The target is a DUF6916 domain-containing protein from Alphaproteobacteria.

Target sequence: MTQEENEMKTIADLKHDDFSVLIGETFDIGPHQAKLAKVELGPETPDEFRQQFSLTFDCPEGFAGDHNTYALSHEKIGTHAVFMSKVMGSGNKPSLQIIFG

Starting nanobody, numbered sequentially along the chain: QVQLVESGGGLVQAGGSLRLSCAASGSTFGIIAMGWYRQAPGKQRELVAAINIFGSTIYGDFVKGRFTISRGNAKNTVYLQMNSLSVEDTAVYYCAARKLNSGGDVNDYWGQGTQVTVSS

Structure prediction before any mutation:
């Protein structure tokens, strides 16, 4: 078992700043690859709670998936199980969206 | 627990309109999306519309611009405006809320459903 996995941030430790610097980069979402297009910070929350934020990805060609849990991976964040939704994006094109909270 | 209270269902003539309302109460922190599903007799439950806390929406393909989901001024309230109704829209409509847990998984909560009946 590698020490790198124990030193990576957990899903609870990830913040919007960890992803803002990665806009434009490609992530693995299950068997698919998608480019991170946008990071949005959610409404203010009480200090004892992590502020919610969202990641919006360009929907890859031929994406047949539905709302479900996927493995989100990138070299700088590691691999995490996340719930992902297909939503209407800009110009009524679909996008993939993940909400952290 | 999250409790979902639905209202606005009923009988309407084809071509008519209805507005469904749903309010969530209880342990509502962490709700990231709310929406509507429907189920007609002998059919599988299907997505009608959903909206998340960032305002992103999705609609079932059958909606074709006829229905609009919106959030109320109060958090955790959603509305479904249903226009140009036809007999194929007859179904029980269920409000649903999706709550994000700290581990990144979700729990879904469901209302008891409200009947929409469209007469020809």
């Amino acid at each position: 078992m590698t020490q790198e996995e124990n030193e990576m941030k957990t899903i609870a430790d990830l913040k919007h700043d960890d992803f803002s610097v990665l806009i434009g980069e490609t992530f693995d979402i299950g068997p698919h690859q998608a480019k991170l297009a946008k990071v949005e910070l959610g409404p203010e929350t009480p200090d004892e709670f992590r502020q919610q934020f969202s990641l919006t990805f360009d929907c890859p060609e031929g994406f047949a998936g539905d709302h479900n849990t996927y493995a989100l991976s990138h070299e700088k964040i590691g691999t995490h199980a996340v719930f992902m939704s297909k939503v209407m994006g800009s110009g009524n094109k679909p996008s993939l969206q993940i909400i952290f909270g | 627990q999250v409790q979902l209270v639905e209202s606005g269902g009923g009988l309407v003539q084809a071509g008519g309109s209805l507005r469904l309302s749903c309010a969530a109460s209880g342990s509502t922190f962490g709700i990231i999306a709310m929406g509507w599903y429907r189920q007609a007799p002998g059919k599988q439950r299907e997505l009608v519309a959903a909206i998340n806390i960032f305002g992103s929406t999705i609609y079932g393909d059958f909606v074709k611009g006829r229905f609009t989901i919106s959030r109320g001024n109060a958090k955790n309230t959603v509305y479904l405006q249903m226009n140009s109704l036809s007999v194929e829209d007859t179904a029980v409509y269920y409000c649903a809320a999706r709550k994000l847990n700290s581990g990144g998984d979700v729990n879904d909560y469901w209302g008891q459903g409200t009947q929409v009946t469209v007469s020809s």

Every structure and every effect on binding described here is computed, not measured.

## Edits in two loops

In the starting binder, our first baseline, Ser56 hydrogen-bonds to target Gln97 and joins Ile58 against target Val87. Gly103 grazes target Ile11, and Val106 rests on target Phe83. Does S56T+I58L+G103V+V106A make this binder stickier?

No, it is predicted to be less sticky, and no reliable binding position emerges. Added methyl groups may crowd the loops while alanine covers less of the target, but we cannot separate these effects.

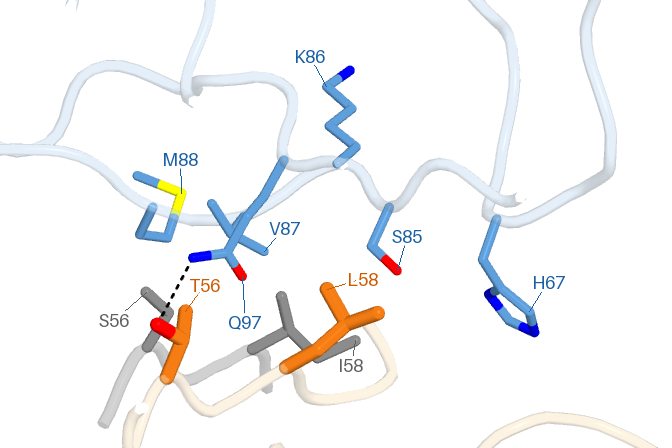
S56T and I58L near target Val87, Met88 and Gln97, with old side chains in gray, new ones in orange and target residues in blue. In every panel, a dashed line is a polar contact in that particular model; the text goes by what most predictions agree on, which may be fewer bonds.

## Lysine at 54

Binder Phe54 lies against target Glu40, Leu41, Gly42, Phe53, Ser54 and Ile99, while Tyr59 touches target Met88. Is F54K+Y59I worth synthesizing for tighter binding?

No, it is expected to bind far worse. The variant cannot be placed with confidence. Lysine could in principle pair with target Glu40, but a flexible, charged chain probably substitutes poorly for a ring with so many neighbors.

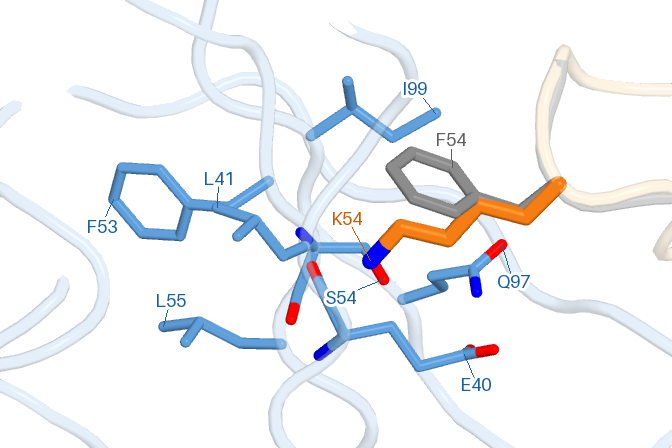
F54K, overlaid on the earlier pose, near target Glu40, Phe53 and Ile99.

## Two phenylalanines

Binder Phe29 leans on target Thr45 and Phe49, and Phe54 fills the site beside target Phe53. Should F29L+F54N bind worse than the baseline?

Yes, far worse in the prediction, with no dependable model of the complex. Leucine stays hydrophobic whereas asparagine is small and polar, so position 54 is the likelier cause.

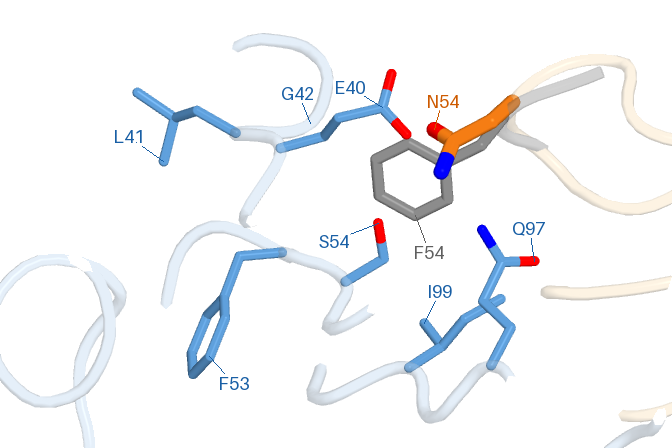
F54N, overlaid on the earlier pose, near target Leu41, Phe53 and Ser54.

## Around target Ile99

Binder Ile32 and Asn52 both touch target Ile99, and Asn52 also hydrogen-bonds to target Gln97. Imagine a variant carrying only I32L+N52Q. How would its affinity compare?

Predicted affinity is much lower, and the binding geometry is uncertain. Both edits preserve chemical character, which suggests that shape matters here: glutamine reaches one carbon further, and leucine branches at a different point.

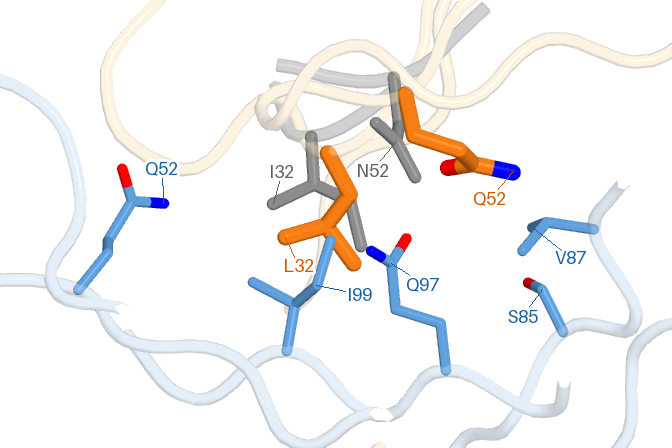
I32L and N52Q beside target Gln97 and Ile99.

## Moving the rings

Binder Phe29 meets target Thr45 and Phe49, Ile32 meets target Ile99, Phe54 sits by target Glu40, and Val106 meets target Phe83. Does F29V+I32F+F54E+V106M make the binder stickier?

No, it is computed to be far less sticky. No trustworthy contacts can be read. A carboxylate near target Glu40 may be repelled, though the other edits could also contribute.

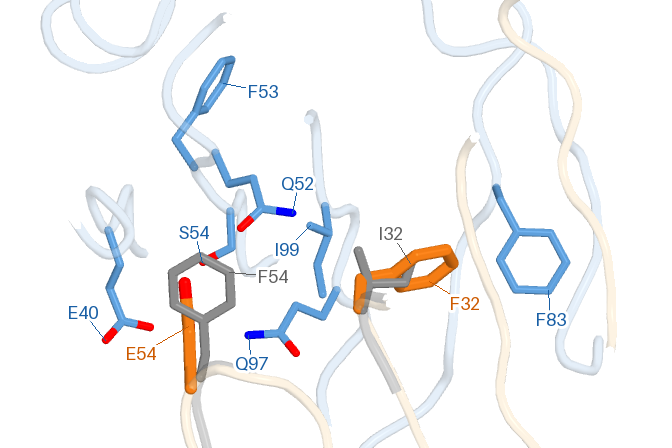
F54E and I32F, overlaid on the earlier pose, near target Glu40, Phe83 and Ile99.

## Aspartate at 52

Recall that binder Asn52 bonds to target Gln97 beside target Ile99, while Gly103 only brushes target Ile11. Is N52D+G103S worth making?

No, its predicted binding is far weaker, and its placement is unresolved. Aspartate keeps asparagine's size but loses the hydrogen-bond donor and brings charge next to a hydrophobic side chain, which plausibly explains the loss.

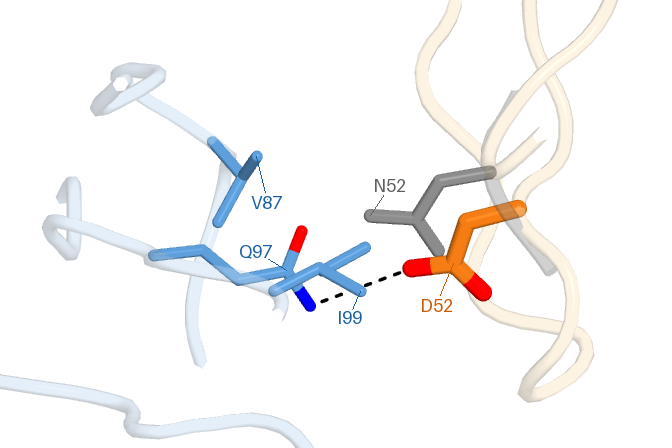
N52D among target Val87, Gln97 and Ile99.

## Positions 57 and 58

Binder Thr57 forms a backbone-to-backbone hydrogen bond with target Met88, and Ile58 rests on target Val87. Should we expect T57L+I58Y to bind worse than the baseline?

No, it is predicted to bind better, and both edits enter the baseline. Leu57 keeps the backbone bond, which needs no particular side chain. Tyr58 makes only light contact with target His67 and Lys86. Its longer reach may help, but these contacts do not fully explain the gain.

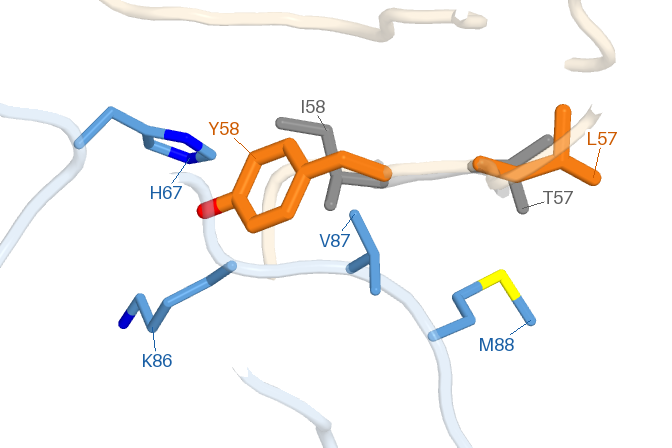
T57L and I58Y near target His67, Lys86, Val87 and Met88.

## Around target Phe83

Binder Ala33 has no consistent partner, and Arg98 lies against target Phe83. Suppose we add only A33M+R98I. How does affinity compare?

Modelled affinity is higher, so this becomes the baseline. Met33 and Ile98 both press on target Phe83, while binder Ile53 picks up target Ile99 and binder Phe29 settles against target Thr45. The Phe83 ring likely prefers two hydrophobic neighbors to one charged one, although neither edit can take sole credit.

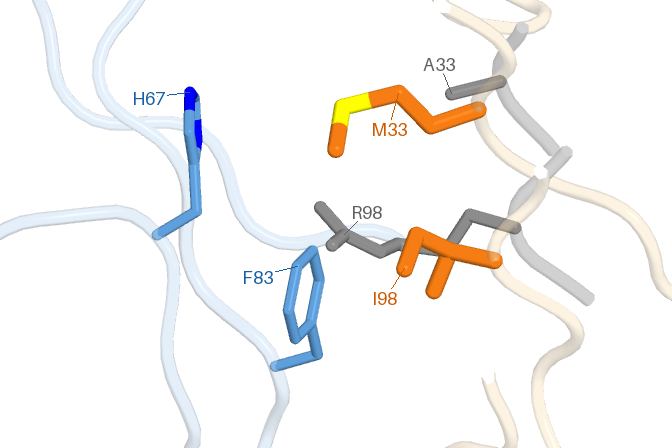
A33M and R98I with target Phe83 and His67.

## Edits in all three loops

Binder Phe29 now touches target Thr45, Ile53 touches target Gln52 and Ile99, Leu57 bonds to target Met88, and Ile98 covers target Phe83. Does F29Q+I53Y+L57K+I98M add stickiness?

No, the prediction is for much less, with no convincing docked arrangement. Several hydrophobic side chains become more polar at once, and tyrosine may be too bulky at 53.

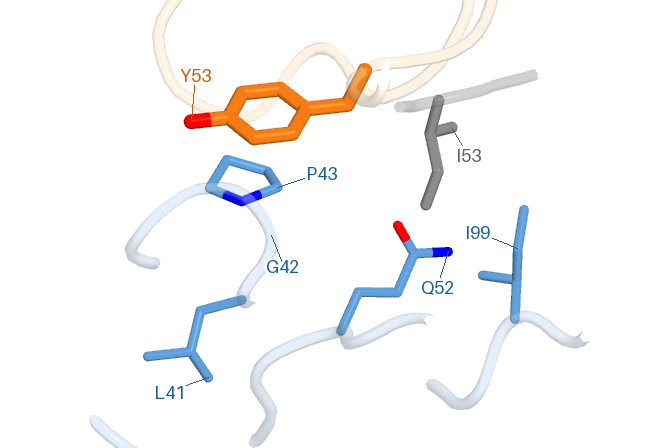
I53Y near target Pro43, Gln52 and Ile99.

## Glutamine and tryptophan

Binder Phe54 still occupies its site between target Glu40 and Ile99, and Tyr58 lies by target His67 and Lys86. Is F54Q+Y58W worth synthesizing?

No, it is expected to bind far worse. The complex is too uncertain to tell us what tryptophan does. Given the earlier variants, losing the ring at 54 is the natural suspect.

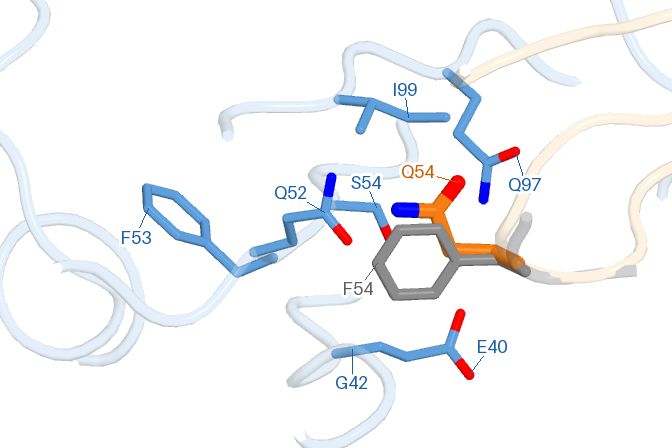
F54Q, overlaid on the earlier pose, near target Glu40, Phe53 and Ile99.

## Alanine and proline

Binder Ile32 contacts target Ile99, and Val106 contacts target Phe83. Should I32A+V106P bind worse than the baseline?

Yes, it is predicted to. Ala32 still reaches target Ile99, but Pro106 has no stable contact. Binder Leu100 gains target Phe83 and Ile99, while binder Leu47, Ile53 and Tyr58 lose target His67, Ile99 and Lys86, respectively. Such scattered changes suggest that the binder sits differently.

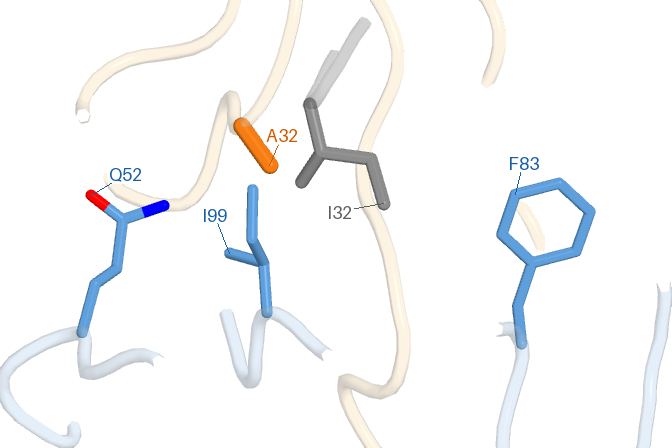
I32A beside target Gln52, Phe83 and Ile99.

## Positions 53 and 57

Binder Ile53 sits against target Gln52 and Ile99, and Leu57 holds target Met88 through the backbone. Picture the baseline with I53Q+L57W. Where does its affinity fall?

Below the baseline, by prediction. Trp57 keeps the backbone bond and adds packing against target Met88, and binder Ile32 gains target Phe83. Gln53, however, leaves target Ile99 and only skims target Gln52. That lost hydrophobic contact may outweigh the additions.

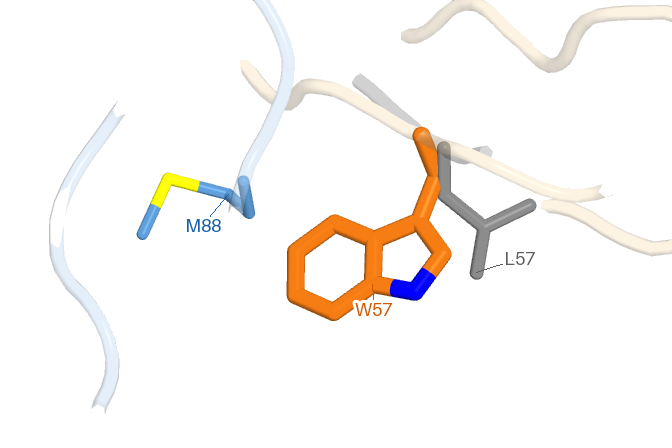
L57W next to target Met88.

## Two arginines

Binder Ile53 and Phe54 share target Ile99, Ser56 bonds to target Gln97, and Ile98 meets target Phe83. Does I53R+F54M+S56R+I98L make the binder stickier?

No, it is modelled as far less sticky, without a credible binding position. Two long, charged side chains probably fit this loop poorly. They also keep us from judging whether methionine alone could replace the ring at 54.

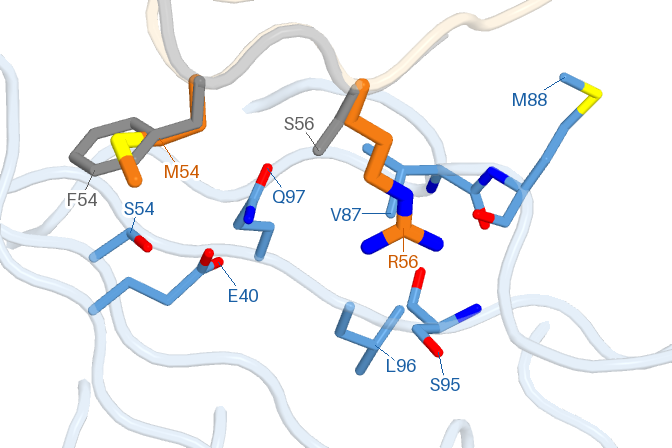
F54M and S56R, overlaid on the earlier pose, near target Glu40, Val87 and Gln97.

## Serine and phenylalanine

Binder Asn52 engages target Gln97 and Ile99, and Tyr58 engages target His67 and Lys86. Is N52S+Y58F worth making for a tighter hold?

No, predicted binding is weaker. Ser52 keeps the hydrogen bond but loses target Ile99, and Phe58 trades target His67 for Val87. Nearby, target Gln52 passes from binder Ile53 to Phe54, and binder Ile32 and Met33 gain target Phe83 and Ser85, respectively. Perhaps position 52 must pack as well as bond, though the missing hydroxyl at 58 could matter too.

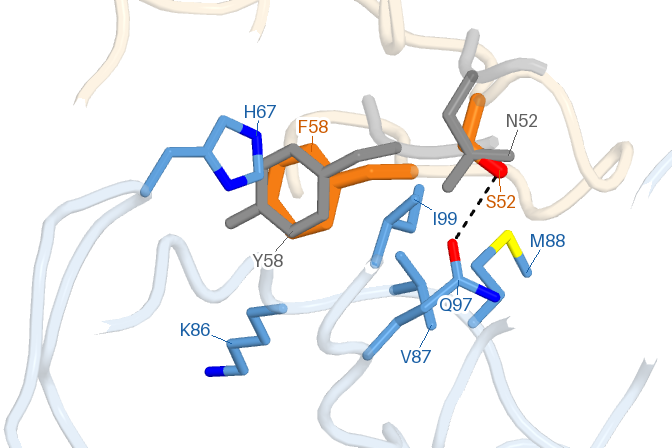
N52S and Y58F near target His67, Lys86, Gln97 and Ile99.

## Two serines

Binder Ser56 touches target Val87 and bonds to target Gln97, while Ser102 grazes target Ile11 and Ala12. Should S56N+S102V bind worse than the baseline?

Yes, far worse according to the prediction. Yet both new residues keep the old contacts. Binder Leu47 loses target His67 and binder Tyr58 loses target Lys86, hinting at a shift, but the contacts do not explain so large a drop.

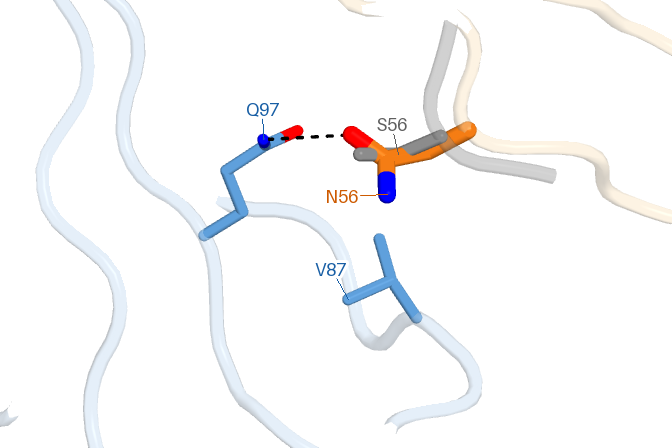
S56N beside target Val87 and Gln97.

## Position 58 and CDR3

Binder Tyr58 contacts target His67 and Lys86, and Leu100 contacts target Phe100. Binder Gly103 and Gly104 brush target Ile11, with Gly104 also skimming target Ala81, Val82 and Phe83. How would affinity change with Y58N+L100G+G103A+G104R?

The computed affinity is lower. Asn58 hydrogen-bonds to target Asp66, His67 and the Lys86 backbone, but Gly100 makes no lasting contact, leaving target Phe100 to binder Asn101. Ala103 and Arg104 touch the target only lightly. The new hydrogen bonds, which compete with water, may not repay the lost hydrophobic packing.

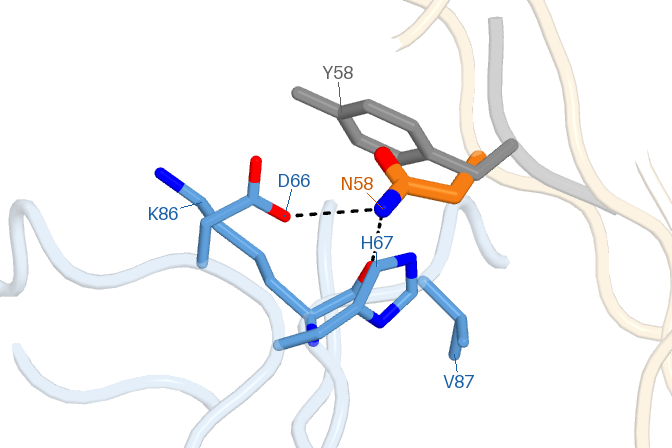
Y58N among target Asp66, His67 and Lys86.

## Positions 29 and 53

Binder Phe29 rests on target Thr45, and Ile53 on target Gln52 and Ile99. Does F29R+I53Y give a stickier binder?

No, predicted stickiness falls sharply, and the binder finds no well-defined position. As in the earlier variant containing I53Y, Phe29 is also replaced, so crowding at 53 and loss of the ring at 29 both remain possible causes.

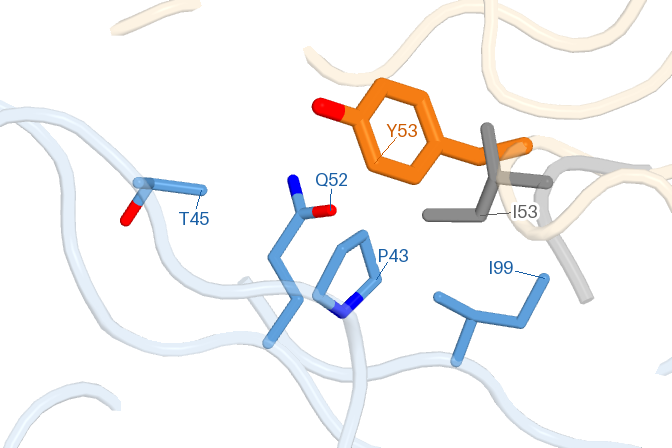
I53Y near target Thr45, Gln52 and Ile99.

## Position 52 and CDR3

Binder Asn52 contacts target Gln97 and Ile99, Lys99 has no regular partner, Leu100 meets target Phe100, and Val106 meets target Phe83. Is N52T+K99R+L100F+V106Y worth synthesizing?

Yes, it is predicted to bind better, and all four edits are kept. Thr52 both bonds to target Gln97 and packs against target Ile99, a combination serine lacks. Arg99 still has no steady partner. The binder's new Phe100 spreads across target Ile11, Arg50, Phe100 and Gly101. Tyr106 covers target Val82 and Phe83 and hydrogen-bonds to the backbone of target Ile99. The rings probably fill space that smaller side chains leave open, though no edit is tested alone.

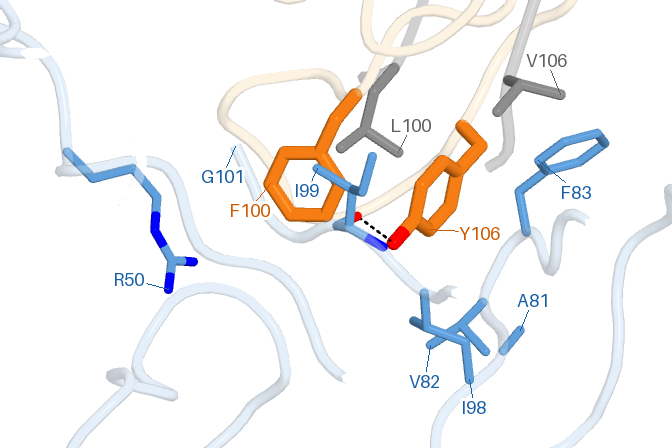
L100F and V106Y near target Arg50, Val82, Phe83, Ile99 and Gly101.

## What this target wants

That last variant is the best overall. It carries A33M+N52T+T57L+I58Y+R98I+K99R+L100F+V106Y, has a confidently modelled interface, and is predicted to bind far better than the start.

Final sequence: QVQLVESGGGLVQAGGSLRLSCAASGSTFGIIMMGWYRQAPGKQRELVAAITIFGSLYYGDFVKGRFTISRGNAKNTVYLQMNSLSVEDTAVYYCAAIRFNSGGDYNDYWGQGTQVTVSS

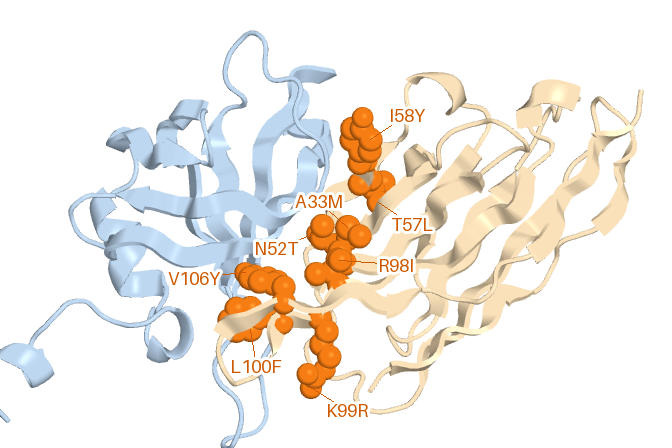
The final complex, with the target in pale blue, the binder in pale orange and the changed side chains as orange spheres.

The predictions favor a largely hydrophobic binding face with a few well-placed hydrogen bonds. Since every variant combines edits, each preference is an inference.

In the binder's CDR2, they favor aromatic Phe54 beside target Phe53 and Ile99, with aliphatic Ile53 next to it. Compact, neutral Thr52 and Ser56 bond to target Gln97 while also packing. The backbone at 57 pairs with target Met88, and Tyr58 spans target His67, Lys86 and Val87, with binder Leu47 also meeting that histidine.

Elsewhere, they favor hydrophobic binder residues at 33, 98 and 106 around target Phe83, aromatic rings at 100 and 106, and keeping Phe29 and Ile32 in CDR1. They disfavor variants that replace Phe54, put charge or extra length at 52, 53 or 56, or strip hydrophobic bulk from 29, 32, 100 or 106.